The binder covers a largely nonpolar surface of hydroxymethylglutaryl-CoA reductase from an Anaerolineae bacterium, formed by the N-terminal segment, a short helix and neighboring loops. The target sequence may represent a single domain of the enzyme.

Target: MPKVPAFLLKKLYVKDSLRATDDGFSLTIKNTLAPGTITHVRAVVLDGQEIAVERIAIGRGENQRPAVRITPQTPFIFNLNEEAQVWVKGTRLTAGRHQLLVKVTTKEVGDLDIPVEDEYRE

The binder is a nanobody (VHH) of 116 residues.

Starting design: QVQLVESGGGLVRTGGSLRLSCAASGSIVNIHVTKWYRQAPGLQREWIATIFKMGAKIYASSVEGRFTGSRENEETVYLYLNNLEPEDTAVYYCEVLVEGDDDDYWGQGTQVTVSS

Computed backbone of the complex, before any changes:
Amino acid sequence: MPKVPAFLLKKLYVKDSLRATDDGFSLTIKNTLAPGTITHVRAVVLDGQEIAVERIAIGRGENQRPAVRITPQTPFIFNLNEEAQVWVKGTRLTAGRHQLLVKVTTKEVGDLDIPVEDEYRE
Amino acid sequence: QVQLVESGGGLVRTGGSLRLSCAASGSIVNIHVTKWYRQAPGLQREWIATIFKMGAKIYASSVEGRFTGSRENEETVYLYLNNLEPEDTAVYYCEVLVEGDDDDYWGQGTQVTVSS
Repeated sequence: MPKVPAFLLKKLYVKDSLRATDDGFSLTIKNTLAPGTITHVRAVVLDGQEIAVERIAIGRGENQRPAVRITPQTPFIFNLNEEAQVWVKGTRLTAGRHQLLVKVTTKEVGDLDIPVEDEYRE
Repeated sequence: QVQLVESGGGLVRTGGSLRLSCAASGSIVNIHVTKWYRQAPGLQREWIATIFKMGAKIYASSVEGRFTGSRENEETVYLYLNNLEPEDTAVYYCEVLVEGDDDDYWGQGTQVTVSS
């Protein structure tokens, strides 16, 4: 059961941050709630389709960290007011409106399903 | 429109306690997250606590174990300051996030002064 309601999690998405990359796309999340410790990336869902975790990375600026390597022993530390990018490989966005869920587990509050809704233009 | 008022500050001796209050007024609101900050003279504002309506409470290491946040009701939250030290001297602010509003709301602050 999620401990943080969806409307608070929607505020974490940085509007207009859907961007094409060489092999997929990225989006930006800003942590405006509390310092967090991400121990697991469970999934990214794009328009109802689950993206394999092996195709996901989390990064700060130019540095990417494969989502599969985020574990309780080697967590992703996400400080207050810090921005991080979610990178999805092997899937191109089409022009138009998209809905995503970024599903993570945190030490502090457990599972979070971060909703993203935005317009993508090529 | 939401207005916030912090209160409960004052002068206390080292080892003393205070209860700070953050009260929202204006429209009926439902506070979901309260963030507490403090600012000592000449320093940047420091985050010290985030209190979720659902019960999770996250504290900066400098105050953990001494400060406790609680939610009184939809419009009022408290921060209990225990075992105060001179380093805790600062103006304390609350920032709230309410359901259905993208704006953050801040108060004017309440002064806490801890004497030797």

Numbering runs sequentially along each chain rather than by an antibody scheme. All structures and outcomes are computed estimates of the interface, and none has been checked by experiment. Each variant is made from the baseline, the best design so far, and compared with it.

The first variant combines I28N in CDR1 with M54G and A56P in CDR2. Binder I28 has no stable target contact, while M54 grazes target K3 and A56 grazes target V109. The combination is predicted to strengthen binding and becomes the baseline. N28 remains unengaged, G54 brushes target P2, and P56 rests against target P2, V4 and V109. Binder F52 and I58 gain contacts with target L8 and V109, respectively, while binder D101 loses its backbone hydrogen bond to target K11. Proline may stiffen the loop and add nonpolar surface, but no single change can be credited.

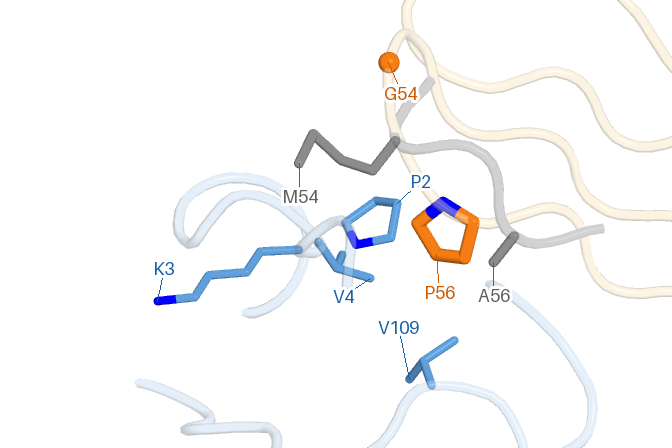
A56P and M54G near target P2, K3, V4 and V109, with old side chains gray, new ones orange and target residues blue. Each close-up shows one of several predicted models, with close polar atoms joined by dashes; the text goes by what most predictions agree on, which may be fewer bonds.

The next variant carries G55I and P56N in CDR2 and D102E in CDR3. Binder G55 lightly touches target P2 and K3, P56 meets target P2, V4 and V109, and D102 forms a salt bridge with target K11. It ranks far lower. I55 presses against target P2, N56 retains only target V109, and E102 scarcely reaches target K11. Lost packing, lost charge pairing or an altered loop could each contribute.

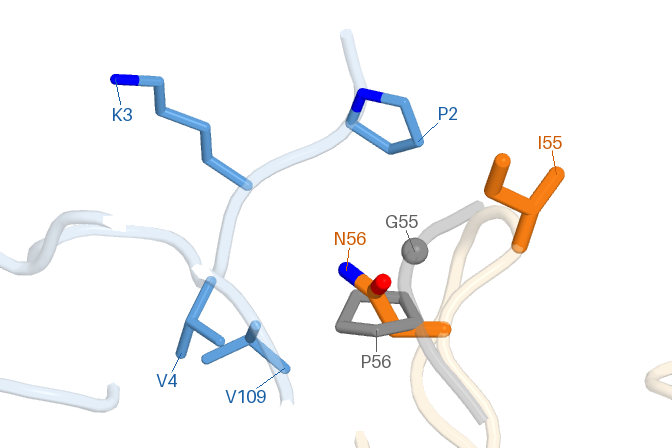
P56N and G55I near target P2, K3, V4 and V109.

D102E alone lengthens the acidic side chain that pairs with target K11. The ranking is essentially unchanged, and D102 stays. Here glutamate preserves the salt bridge, which suggests that the preceding loss stems mainly from the CDR2 changes.

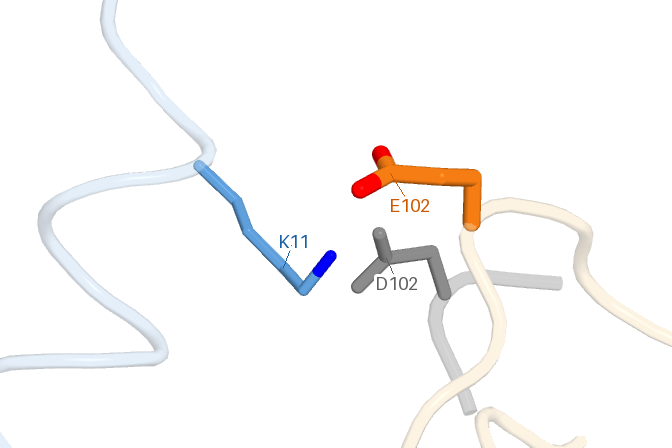
D102E beside target K11.

D104T replaces a CDR3 aspartate that has no persistent contact with the target. The calculation favors this change, and it is carried forward. Threonine makes no lasting contact either, and binder framework residue Y37 loses its contact with target L80. The contacts do not explain the gain.

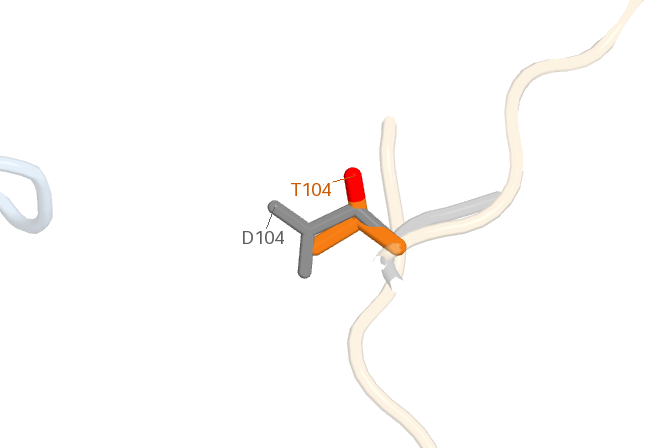
D104T, with no target residue close enough to draw.

G55I alone puts a branched side chain on the CDR2 glycine that skims target P2 and K3. This is predicted to weaken binding greatly. I55 lies against target P2 while binder P56 loses that contact, although binder Y37 regains target L80. Isoleucine may crowd its neighbor or resist a backbone conformation that glycine adopts easily.

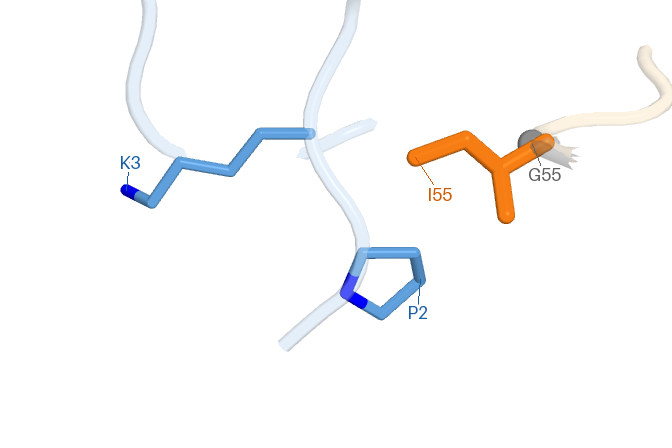
G55I near target P2 and K3.

F52D substitutes an acid for the CDR2 ring that sits among target V4, L8 and L33. The variant is strongly disfavored, and the calculation cannot place the binder reliably. A short, charged side chain probably leaves this hydrophobic cluster unfilled and is costly to bury there.

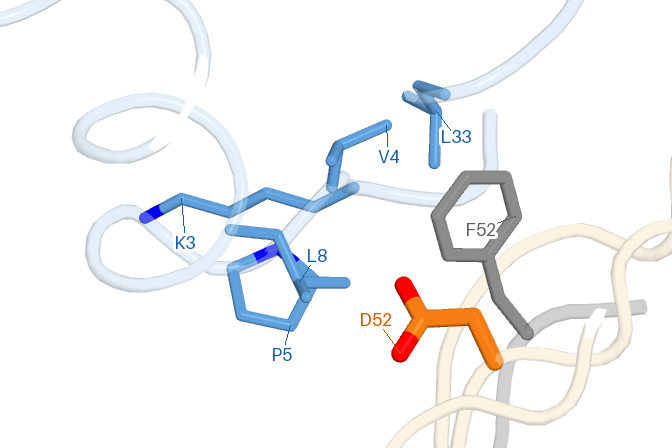
F52D with target K3, V4, P5, L8 and L33.

Another variant joins G54S and P56V in CDR2 with L97F in CDR3. Binder G54 brushes target P2, P56 contacts target P2, V4 and V109, and L97 lies along target K11. Together they rank far below the baseline. S54 meets target K3 and hydrogen bonds to its backbone, V56 contacts target K3 and V109, and F97 reaches target L8, K11 and L33. These additions may fail to offset what is lost: position 56 leaves target P2 and V4, and binder I58 leaves target V109. The individual effects remain unresolved.

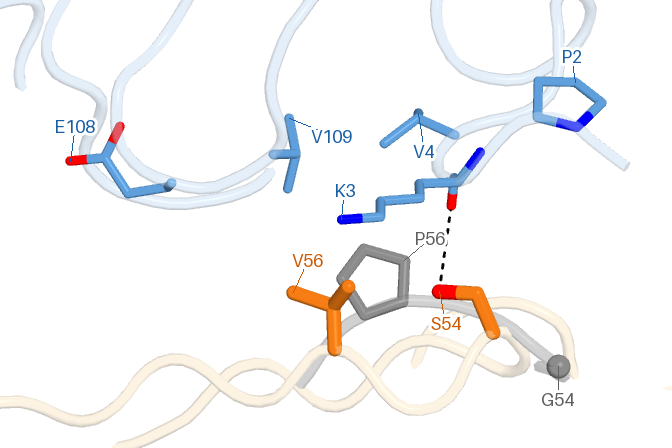
P56V and G54S near target P2, K3, V4, E108 and V109.

K35G removes the CDR1 lysine side chain that hydrogen bonds to the backbone of target T32. The design falls sharply in rank, and no dependable binding geometry emerges. That bond may help position the binder, though glycine could also destabilize the nanobody's own strand.

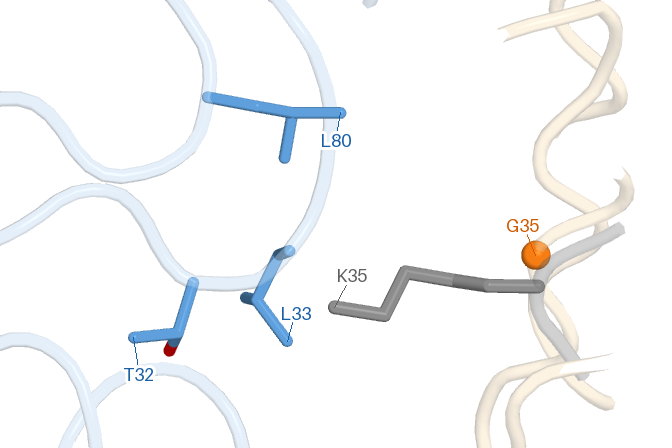
K35G with target T32, L33 and L80.

P56Y places an aromatic residue where the CDR2 proline meets target P2, V4 and V109. Binding is predicted to weaken substantially. Y56 contacts target K3 and V109 and hydrogen bonds to the backbone of target E108. Binder V33, Y37 and D101 also gain interactions, with target L33, L80 and K11, respectively. However, position 56 gives up target P2 and V4, and binder I58 loses target V109, suggesting that proline's compact fit matters more than the added contacts.

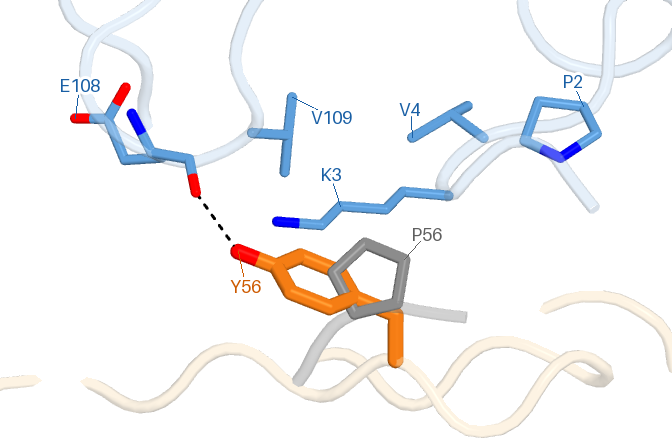
P56Y near target P2, K3, V4, E108 and V109.

F52M exchanges the CDR2 ring against target V4, L8 and L33 for a flexible thioether chain. The variant ranks higher and becomes the baseline. M52 keeps the same partners, while binder V33 gains target L33 and binder K35 gains target L80. Binder P56 shifts from target P2 to M1, and binder T50 loses target A34. Methionine plausibly preserves the hydrophobic contact while letting its neighbors settle more favorably.

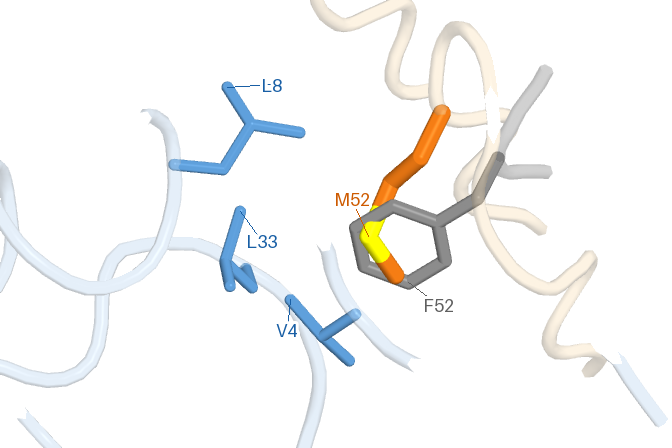
F52M with target V4, L8 and L33.

P56Y is then tested alongside M52, where the proline contacts target M1, V4 and V109. The calculation strongly disfavors it. Y56 meets target K3 and V4, but both it and binder I58 are now off target V109. Because I58 loses this contact in both tyrosine variants, the large ring may disturb how CDR2 seats on the target.

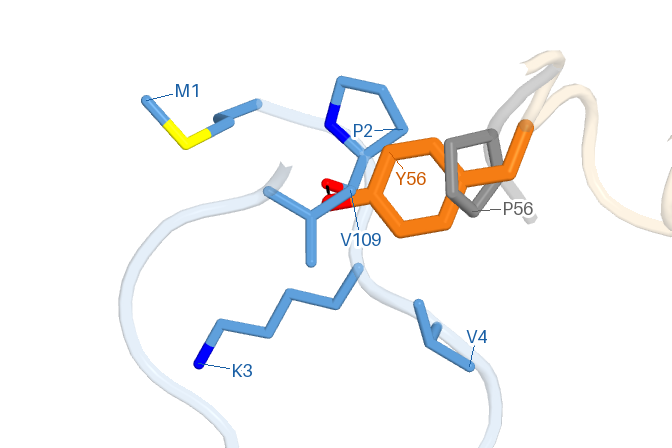
P56Y near target M1, P2, K3, V4 and V109.

D101N neutralizes a CDR3 aspartate that only grazes target K11. Predicted binding is about the same, so the baseline stands. Asparagine makes an equally marginal contact, implying that this charge contributes little.

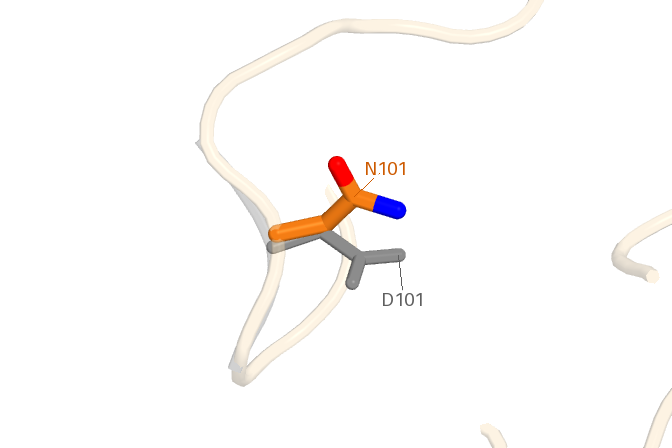
D101N, with no target residue near enough to show.

T50P and K53R in CDR2 are next combined with D102R in CDR3. Binder T50 rests on target L33 and hydrogen bonds to its backbone, K53 skims target P5, F7 and L8, and D102 pairs with target K11. This variant ranks far lower, with no trustworthy placement on the target. Proline lacks threonine's hydroxyl and may distort the strand, while R102 could repel target K11, but the changes cannot be judged separately.

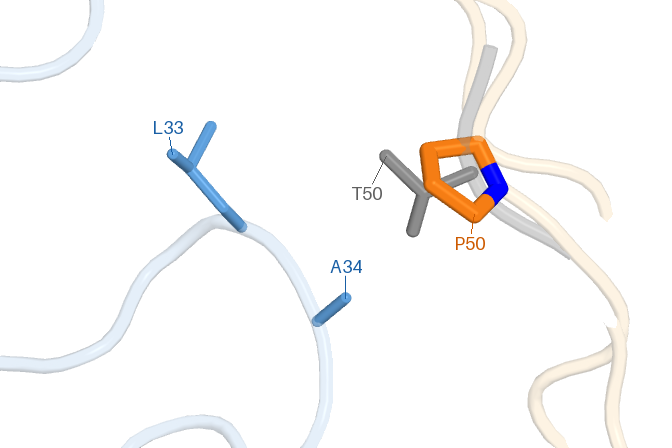
T50P beside target L33 and A34.

D101S puts a small hydroxyl side chain in place of the CDR3 acid at the fringe of target K11. It is neither favored nor disfavored, and D101 is retained. Serine also just brushes that lysine, consistent with a peripheral position that accepts several polar residues.

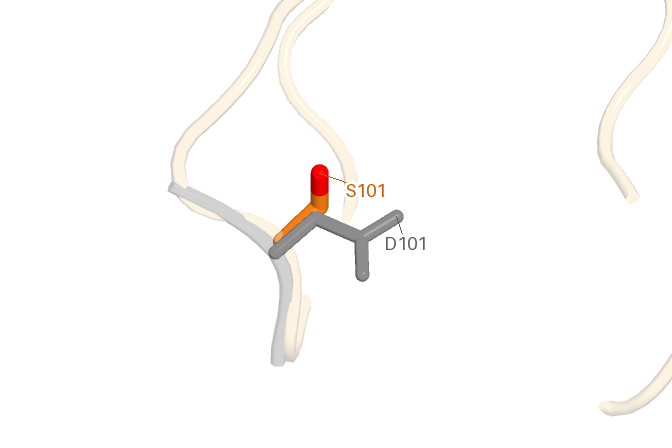
D101S, with no target residue within drawing distance.

G55S adds a small polar side chain to the CDR2 glycine, which now lightly touches target P2, K3 and P5. The change is predicted to weaken binding. S55 keeps only a slight contact with target P2, and binder P56 loses target M1. The penalty is milder than for isoleucine, as expected if space or backbone geometry is restrictive here.

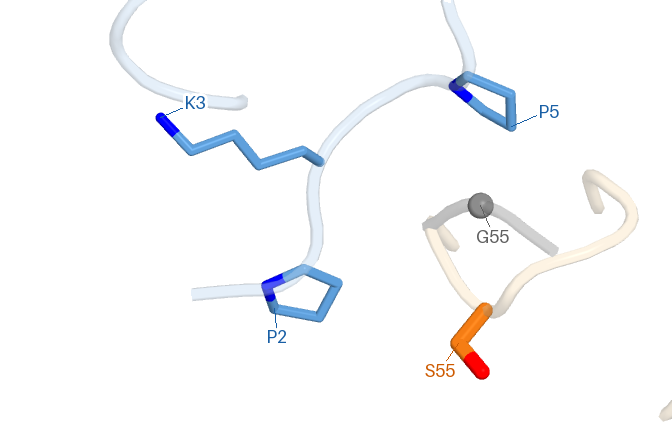
G55S near target P2, K3 and P5.

H32I replaces the CDR1 histidine that leans on F7 in the target helix. The variant ranks about level with the baseline and is not adopted. I32 contacts both target F7 and L8, but the salt bridge between binder D102 and target K11 disappears. The gain and loss may cancel.

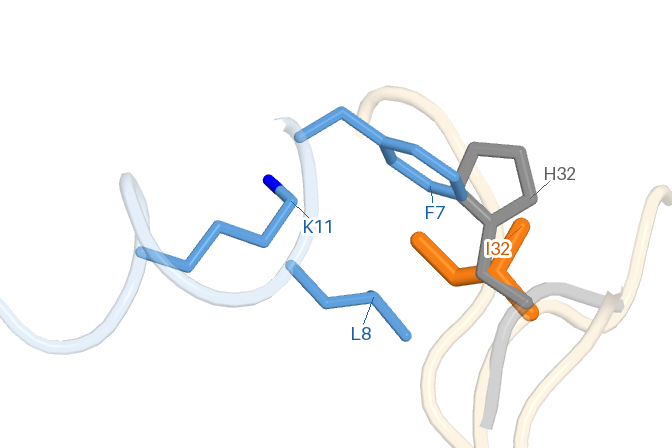
H32I with target F7, L8 and K11.

I58R introduces a long, basic side chain where the CDR2 isoleucine contacts target A34 and V109. The calculation shows no clear preference, and I58 stays. R58 contacts target A34 and E108 and hydrogen bonds to the backbone of target P35, while binder D101 regains its backbone bond to target K11. Binder P56 loses target M1 and binder L97 loses target K11, so polar interactions appear to be traded for packing.

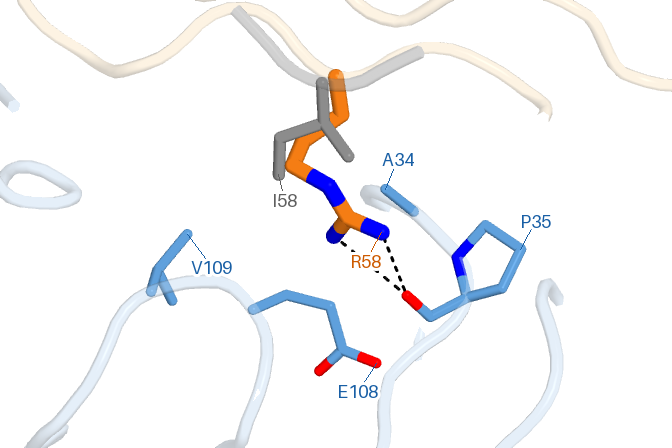
I58R near target A34, P35, E108 and V109.

The best design overall is the baseline established by F52M, which also carries I28N, M54G, A56P and D104T. It ranks far higher than the starting design, and its interface is predicted with confidence.

Final design: QVQLVESGGGLVRTGGSLRLSCAASGSNVNIHVTKWYRQAPGLQREWIATIMKGGPKIYASSVEGRFTGSRENEETVYLYLNNLEPEDTAVYYCEVLVEGDDDTYWGQGTQVTVSS

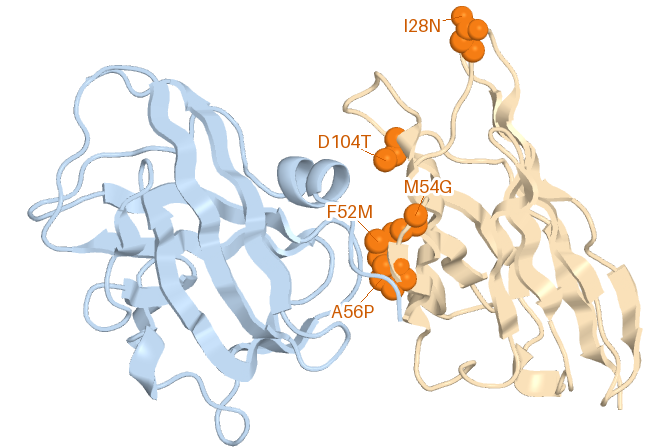
The final complex, with the target pale blue, the binder pale orange and side chains that differ from the start as orange spheres.

Against this target, the predictions favor a hydrophobic side chain at binder position 52 to meet target V4, L8 and L33, with methionine preferred over phenylalanine. They also favor glycine at binder position 55 and proline at 56, which seat CDR2 against the target's N-terminal segment and V109. In the favored model, binder K35 and T50 hydrogen bond to the backbone of target T32 and L33, binder Y37 and W47 cover target L80, and binder D102 pairs with target K11, a role glutamate can also fill. Binder positions 32, 58 and 101 tolerate the substitutions tried, without benefit. The calculation argues against aspartate at binder position 52, added bulk at 55, tyrosine at 56 and removal of the K35 side chain, and it does not reliably reward new contacts that displace the existing CDR2 packing.